Designing a nanobody against a bacterial nucleotidyltransferase domain protein

A tyrosine sits on a loop of our target, a bacterial nucleotidyltransferase domain protein, offering a flat ring to rest against and polar groups for hydrogen bonds. The rest of the site mixes lysines and aspartates with hydrophobic side chains.

The target sequence: MAEQISERLIEELKEVVTEFLRDYDVKVILFGSRARKDHHTGSDIDIGLIPYSVLDQSIITLLREKVEQLNIPYKVEIIDFSKTSKSFQKEALKEAVIWKD

The starting nanobody: QVQLVESGGGLVQAGGSLRLSCAASGRTLIYYDMGWFRQAPGKERDIVAAIYGIDDDLYYADSVKGRFTISRDNAKNTVYLQMNSLKPEDTAVYYCNAEDVVTDYVPGSGSWGQGTQVTVSS

Predicted starting complex, target first:
Amino acid sequence: MAEQISERLIEELKEVVTEFLRDYDVKVILFGSRARKDHHTGSDIDIGLIPYSVLDQSIITLLREKVEQLNIPYKVEIIDFSKTSKSFQKEALKEAVIWKD
Amino acid sequence: QVQLVESGGGLVQAGGSLRLSCAASGRTLIYYDMGWFRQAPGKERDIVAAIYGIDDDLYYADSVKGRFTISRDNAKNTVYLQMNSLKPEDTAVYYCNAEDVVTDYVPGSGSWGQGTQVTVSS
Repeated sequence: MAEQISERLIEELKEVVTEFLRDYDVKVILFGSRARKDHHTGSDIDIGLIPYSVLDQSIITLLREKVEQLNIPYKVEIIDFSKTSKSFQKEALKEAVIWKD
Repeated sequence: QVQLVESGGGLVQAGGSLRLSCAASGRTLIYYDMGWFRQAPGKERDIVAAIYGIDDDLYYADSVKGRFTISRDNAKNTVYLQMNSLKPEDTAVYYCNAEDVVTDYVPGSGSWGQGTQVTVSS
């Protein structure tokens, strides 16, 4: 039951994020423990945004607000990859699941 | 998609130098592996040099080591190939290639430029 509910919430989150960003040249990935499938039920949900053109920070702020409205009972991290180190990016990409190409 | 345009080719005598440029538009090159390839008439397109987008690792074919240098200028969204001590055997059309490091590969799916001719006379 908890795993089935978690999968449904993750799919809803995926749909909201990918639809919100549909017109932006940004790839969206799931990474971290949920992408590796070594998470527990309460694990954070780590979402990566990989912008291929400039992505205004106000758009990311609005996305975070929309995600908060979903009332997901886990912490959802939305990470702008343009603001991360190369070593972080390399590790995250090894096991990432692509949500939006 | 990223669009790639090569420039800097031409006719040069053996021992001379050329600098090739590959200017990209449409997308930043940060998340791309970049390569220079060359194709002589009747031959297959061969890798010459590469720069890997995340790792900054460099690759050179044995035939060009010590003579060619690949580099990237992210501010200009451009990749370069500095070619020194040129030999007639370097005569070819030189192509720039970009492969997205995030997307699962489909072999042969990268973006290619139209090529620039390099001719080295003896």

The structures and binding outcomes here are all computer predictions, not measurements. Residues are numbered sequentially along each chain, without an antibody scheme.

That tyrosine is target Tyr52, and at the start it touches the nanobody's first and third binding loops, CDR1 and CDR3. CDR2 meets a helical stretch of the target carrying Lys86, Lys90 and Leu93. Each variant is made from, and compared with, the best design so far, called the baseline.

1. The Ile54Leu variant is predicted to bind more strongly than the starting design. Both side chains at this CDR2 position rest against target Lys90 and Leu93. Nearby, the binder's Gly53 backbone gains a hydrogen bond to target Lys86, while binder Asp55 stops packing against Lys90 but keeps its salt bridge. Leucine's different branching may let the loop settle better, and Leu54 joins the baseline.

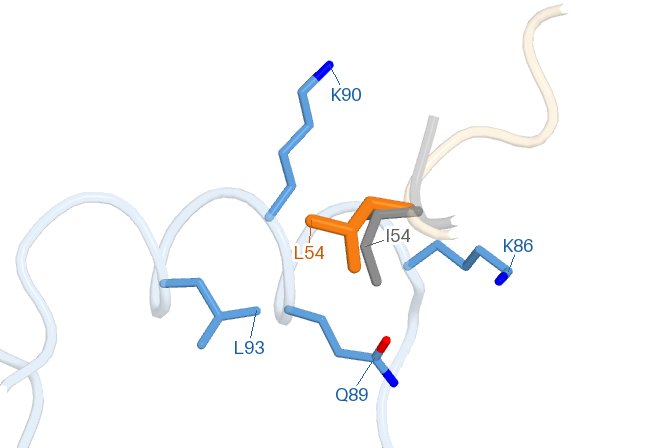
Ile54Leu, with the old side chain in gray, the new one in orange, and target Lys86, Gln89, Lys90 and Leu93 in blue. Each close-up shows one of several predicted models, with close polar atoms joined by dashes; the text goes by what most predictions agree on, which may be fewer bonds.

2. Judged against the baseline, the Tyr32Trp variant's modelled hold is much looser. The CDR1 tyrosine lies against target Tyr52, whereas with tryptophan no reliable binding pose emerges. The larger ring may not fit, and Tyr32 stays.

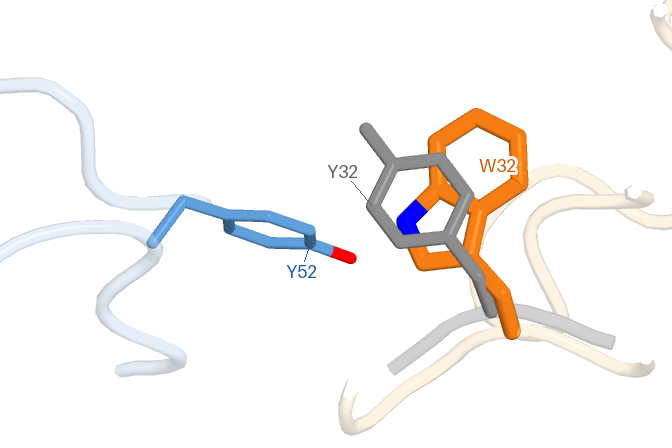
Tyr32Trp beside target Tyr52.

3. In silico, the Tyr32Arg variant's affinity declines sharply. A flexible, charged chain replaces the ring that met target Tyr52, and the nanobody cannot be placed with confidence. Together with the tryptophan result, this suggests a preference for a ring of tyrosine's size.

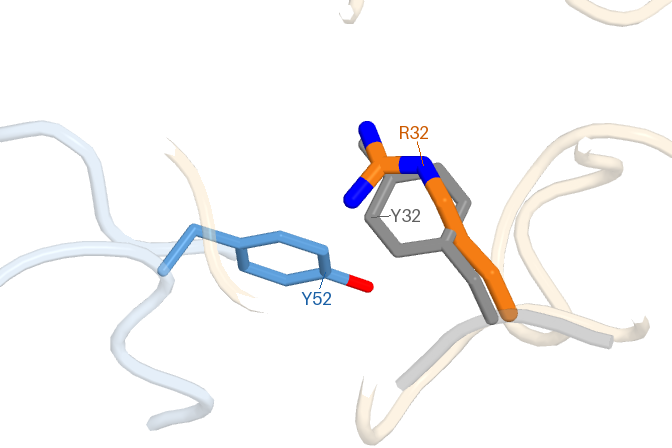
Tyr32Arg beside target Tyr52.

4. Once Arg27Asn is in the sequence, predicted affinity is far lower. This CDR1 arginine forms a salt bridge with target Asp25 and touches target Tyr52. Asparagine keeps only the tyrosine contact, though binder Thr103 now meets target Lys27. The bridge seems to be worth more than any repulsion between the arginine and that same lysine.

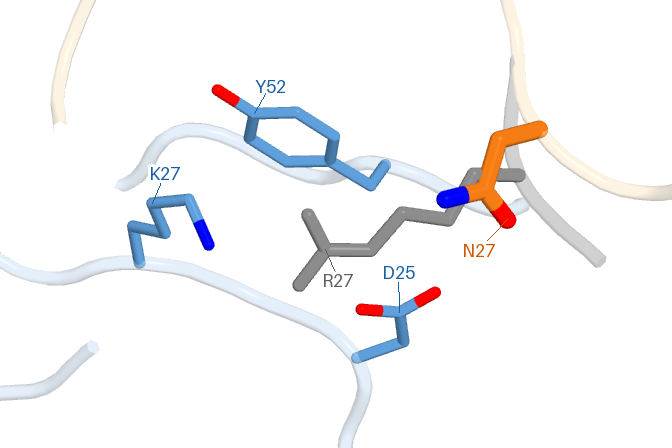
Arg27Asn with target Asp25, Lys27 and Tyr52.

5. The Arg27Phe variant is expected to bind much more weakly than the baseline. Phenylalanine has no charge to pair with target Asp25, and the complex is too uncertain to assign new contacts. The binder keeps Arg27.

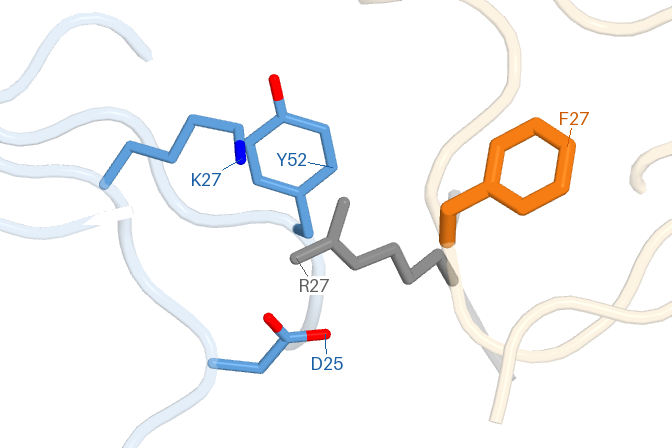
Arg27Phe overlaid on the earlier pose, with target Asp25, Lys27 and Tyr52.

6. Next to the baseline, the Leu54Gln variant's computed grip is far looser. Glutamine still touches target Lys90 but loses target Leu93. Isoleucine and leucine both reach that residue, so this spot probably prefers a hydrophobic side chain to a polar amide.

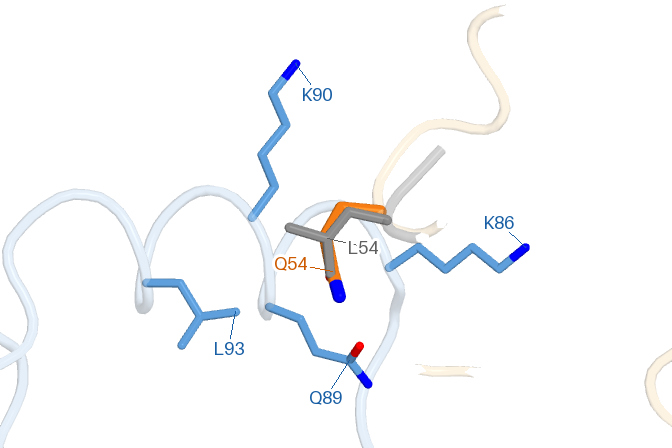
Leu54Gln with target Lys86, Gln89, Lys90 and Leu93.

7. With Tyr32Val and Asp55Tyr together, affinity falls steeply in silico. The mutations remove a ring that meets target Tyr52 and a CDR2 charge that pairs with target Lys90. No trustworthy pose results, and the two effects cannot be separated.

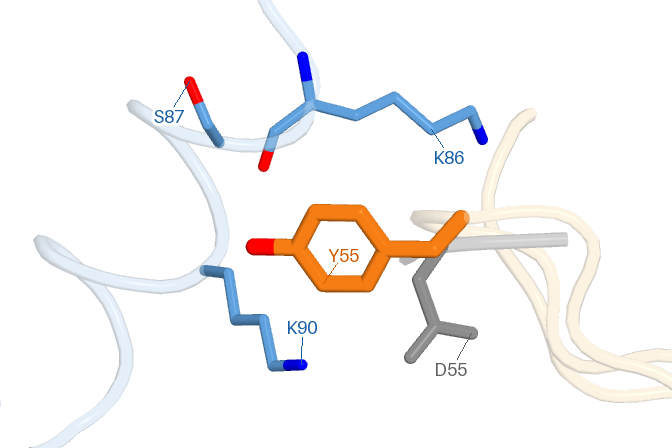
Asp55Tyr overlaid on the earlier pose, with target Lys86, Ser87 and Lys90.

8. Once Thr28Pro and Asp100Leu are in place, expected affinity is much lower. In the baseline, binder Thr28 makes a backbone-to-backbone hydrogen bond with target Tyr52, while Asp100 in CDR3 bonds to both Tyr52 and Lys27 of the target. Proline lacks a backbone NH and leucine has no polar side chain, so either could be responsible. The new pose is too uncertain to tell.

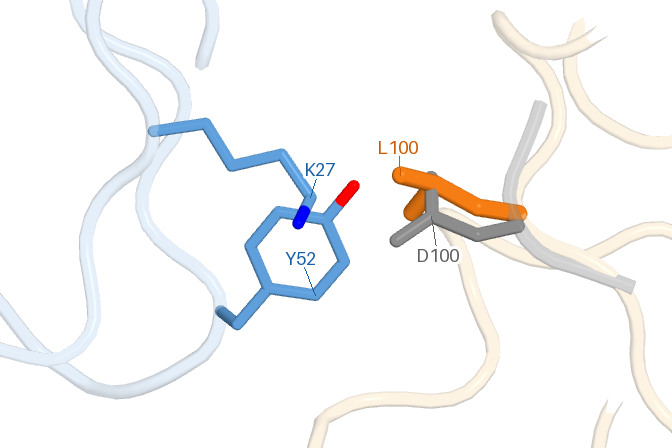
Asp100Leu overlaid on the earlier pose, with target Lys27 and Tyr52.

9. The Tyr31Trp variant is predicted to bind far more strongly than the baseline. Tyrosine at this CDR1 position touches target Ile50 and Tyr52. Tryptophan keeps both, extends to target Pro51, Phe81, Ser82 and Gln89, and hydrogen bonds to the Pro51 backbone. Its double ring appears to fill space that tyrosine leaves empty, with a ring NH suited to a backbone carbonyl. Trp31 is carried forward.

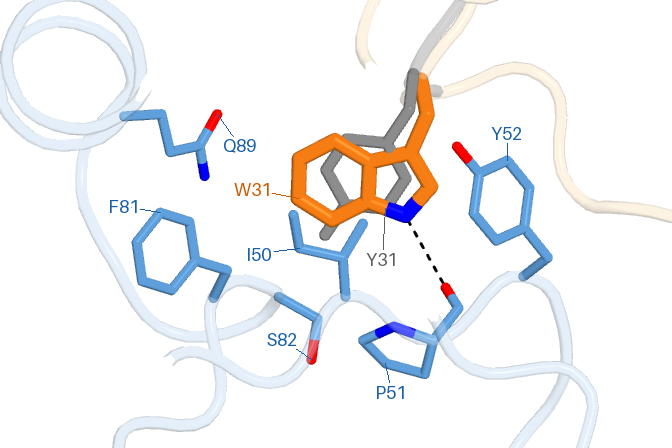
Tyr31Trp with target Ile50, Pro51, Tyr52, Phe81, Ser82 and Gln89.

10. Judged against the baseline, the variant with Leu58Thr and Asp104Gly has a firmer modelled hold. Position 58 in CDR2 has no lasting target contact before or after. Asp104 in CDR3 sits near target Asp101, so glycine may relieve repulsion between negative charges, although binder Val102 loses a backbone hydrogen bond to target Lys27. Neither mutation is tested alone, and both enter the baseline.

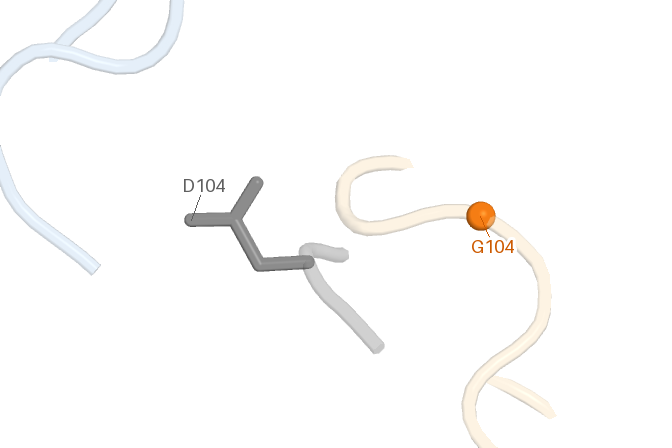
Asp104Gly with the old binder overlaid on the new pose and no target residue near enough to draw.

11. In silico, combining Asp100Gly and Val102Gly cuts affinity sharply. Binder position 100 gives up its bonds to target Lys27 and Tyr52. Position 102 leaves target Lys27 and Ile50 and only grazes Leu93 and Ile98. The salt bridge from binder Asp56 to target Lys86 also goes, and a new backbone hydrogen bond from binder Val101 to target Lys27 apparently cannot compensate.

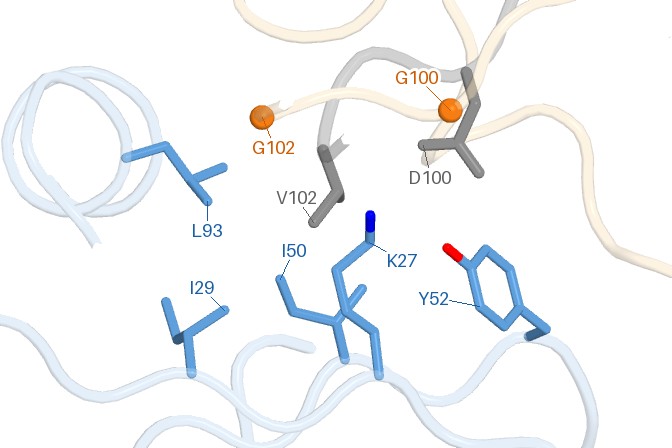
Asp100Gly and Val102Gly with target Lys27, Ile29, Ile50, Tyr52 and Leu93.

12. Once Tyr105Arg is in the sequence, predicted affinity is about unchanged. Neither side chain at this CDR3 position consistently reaches the target, and the baseline keeps its tyrosine.

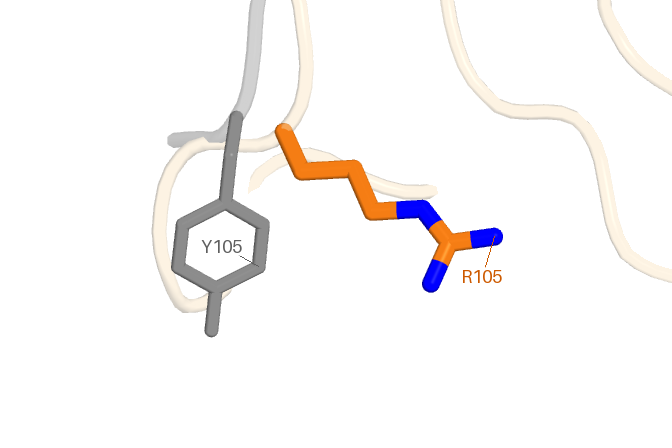
Tyr105Arg, with no target residue close enough to show.

13. The variant pairing Leu29Ile with Tyr105Arg is expected to bind on par with the baseline. Position 29 in CDR1, like position 105, makes no stable target contact in either form. The pair is not kept.

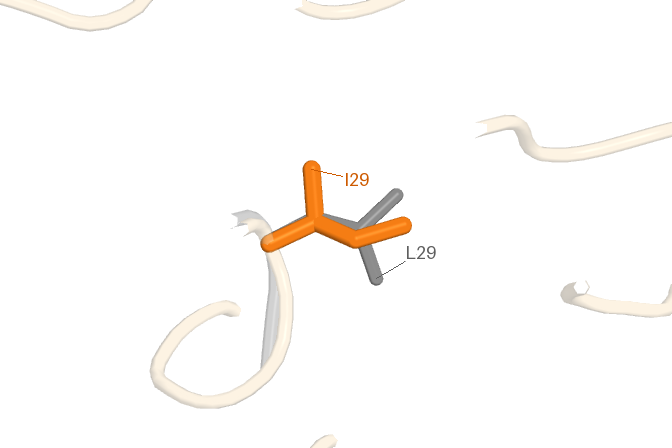
Leu29Ile in the double variant, with no target residue in drawing range.

14. With Leu29Ile alone, the computed hold is neither appreciably firmer nor looser. Again neither side chain engages the target, which argues against two opposing effects cancelling in the previous variant. The binder keeps Leu29.

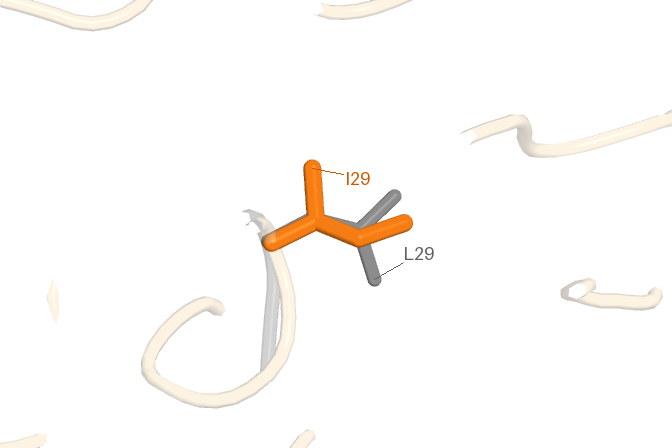
Leu29Ile, with no target residue close enough to show.

15. Modelled affinity drops heavily with Tyr32Asn and Asp55Arg. Asparagine loses the contact with target Tyr52. Arginine trades the salt bridge to target Lys90 for a faint touch on Lys86 and Lys90, whose charge it shares, and binder Gly53 loses its hydrogen bond to Lys86. Lost packing and charge reversal could both contribute.

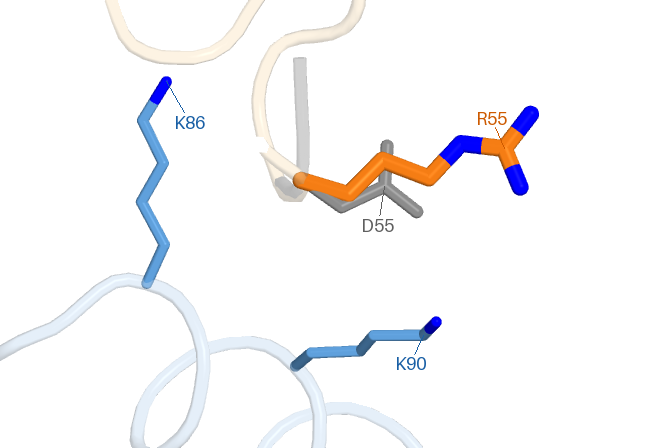
Asp55Arg with target Lys86 and Lys90.

16. Once Asp33Asn and Gly53Ala are introduced, expected affinity is much the same. Position 33 in CDR1 has no persistent target contact either way. Position 53 bonds to target Lys86 through its backbone, which alanine also does. Neither mutation is kept.

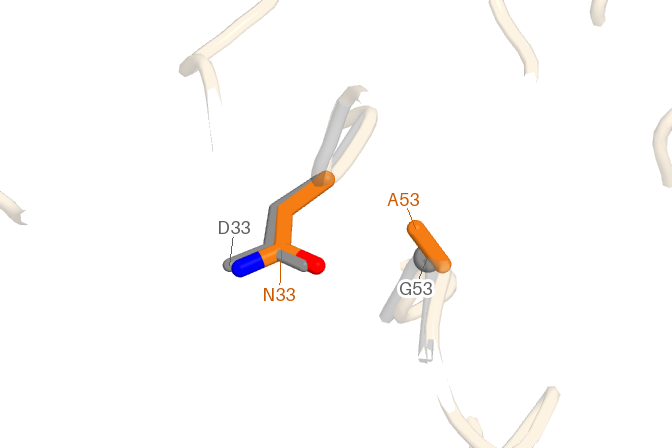
Gly53Ala and Asp33Asn, with no target residues drawn.

17. The Asp100Asn variant is predicted to bind far more weakly than the baseline. Asparagine preserves the packing and hydrogen bond with target Tyr52 but loses the salt bridge to target Lys27. Because the shape hardly changes, this is good evidence that the negative charge itself matters.

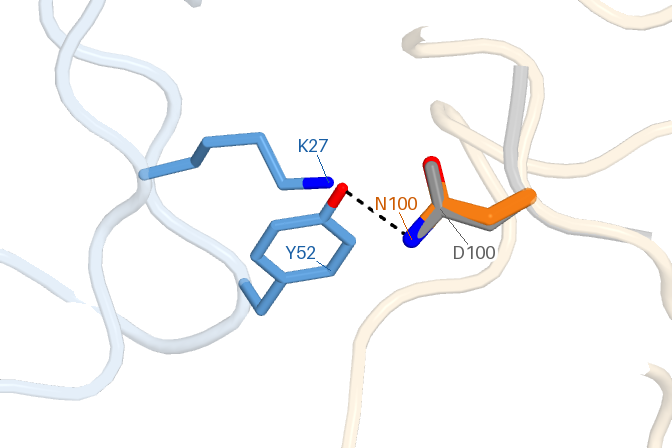
Asp100Asn with target Lys27 and Tyr52.

18. Tried again on the current baseline, Arg27Asn gives a much looser modelled hold. As before, contact with target Tyr52 survives and the salt bridge to target Asp25 disappears. The mutations gained since then do not seem to make that bridge dispensable.

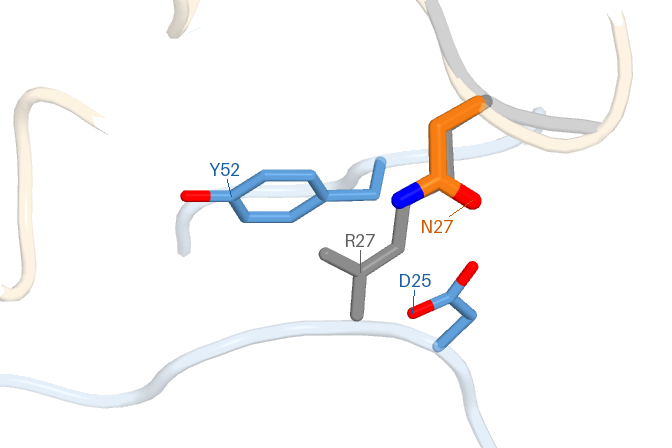
Arg27Asn with target Asp25 and Tyr52.

19. In silico, repeating Arg27Phe on this baseline lowers affinity greatly. Phenylalanine keeps neither of arginine's contacts with target Asp25 and Tyr52. Binder Thr28 also loses its backbone bond to Tyr52, and binder Trp31 its packing against target Pro51, suggesting that the disturbance spreads along CDR1. The baseline stands.

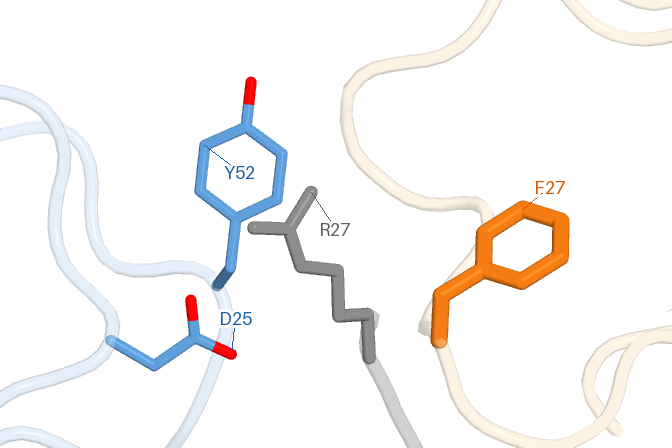
Arg27Phe with target Asp25 and Tyr52.

The best design is variant 10, which carries Tyr31Trp, Ile54Leu, Leu58Thr and Asp104Gly. It is predicted to bind far better than the starting nanobody, with a confidently modelled interface.

Its sequence: QVQLVESGGGLVQAGGSLRLSCAASGRTLIWYDMGWFRQAPGKERDIVAAIYGLDDDTYYADSVKGRFTISRDNAKNTVYLQMNSLKPEDTAVYYCNAEDVVTGYVPGSGSWGQGTQVTVSS

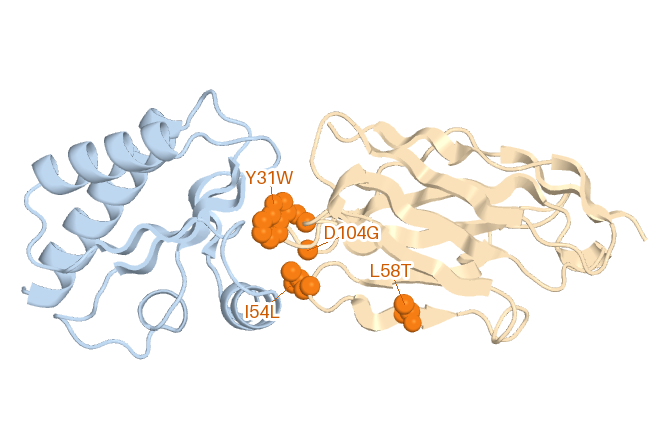
The final complex, with the target in pale blue, the binder in pale orange and the side chains that differ from the start as orange spheres.

What does this target want from a binder? The predictions favor surrounding target Tyr52 with tryptophan at binder position 31, tyrosine at 32 and a backbone hydrogen bond from 28. They also favor two salt bridges beside it, from binder Arg27 to target Asp25 and from binder Asp100 to target Lys27. On the helix, they favor leucine at binder position 54, against target Lys90 and Leu93.

The binder's Asp55 and Asp56 complement the helix's lysines, and its Val102 covers target Lys27 and Ile50, though none of the three is tested alone. Binder positions 29, 33, 53 and 105 tolerate the mutations tried, with no clear gain. The predictions argue against neutralizing binder Arg27 or Asp100, replacing Tyr32 or making position 54 polar, and more tentatively against placing a negative charge near target Asp101.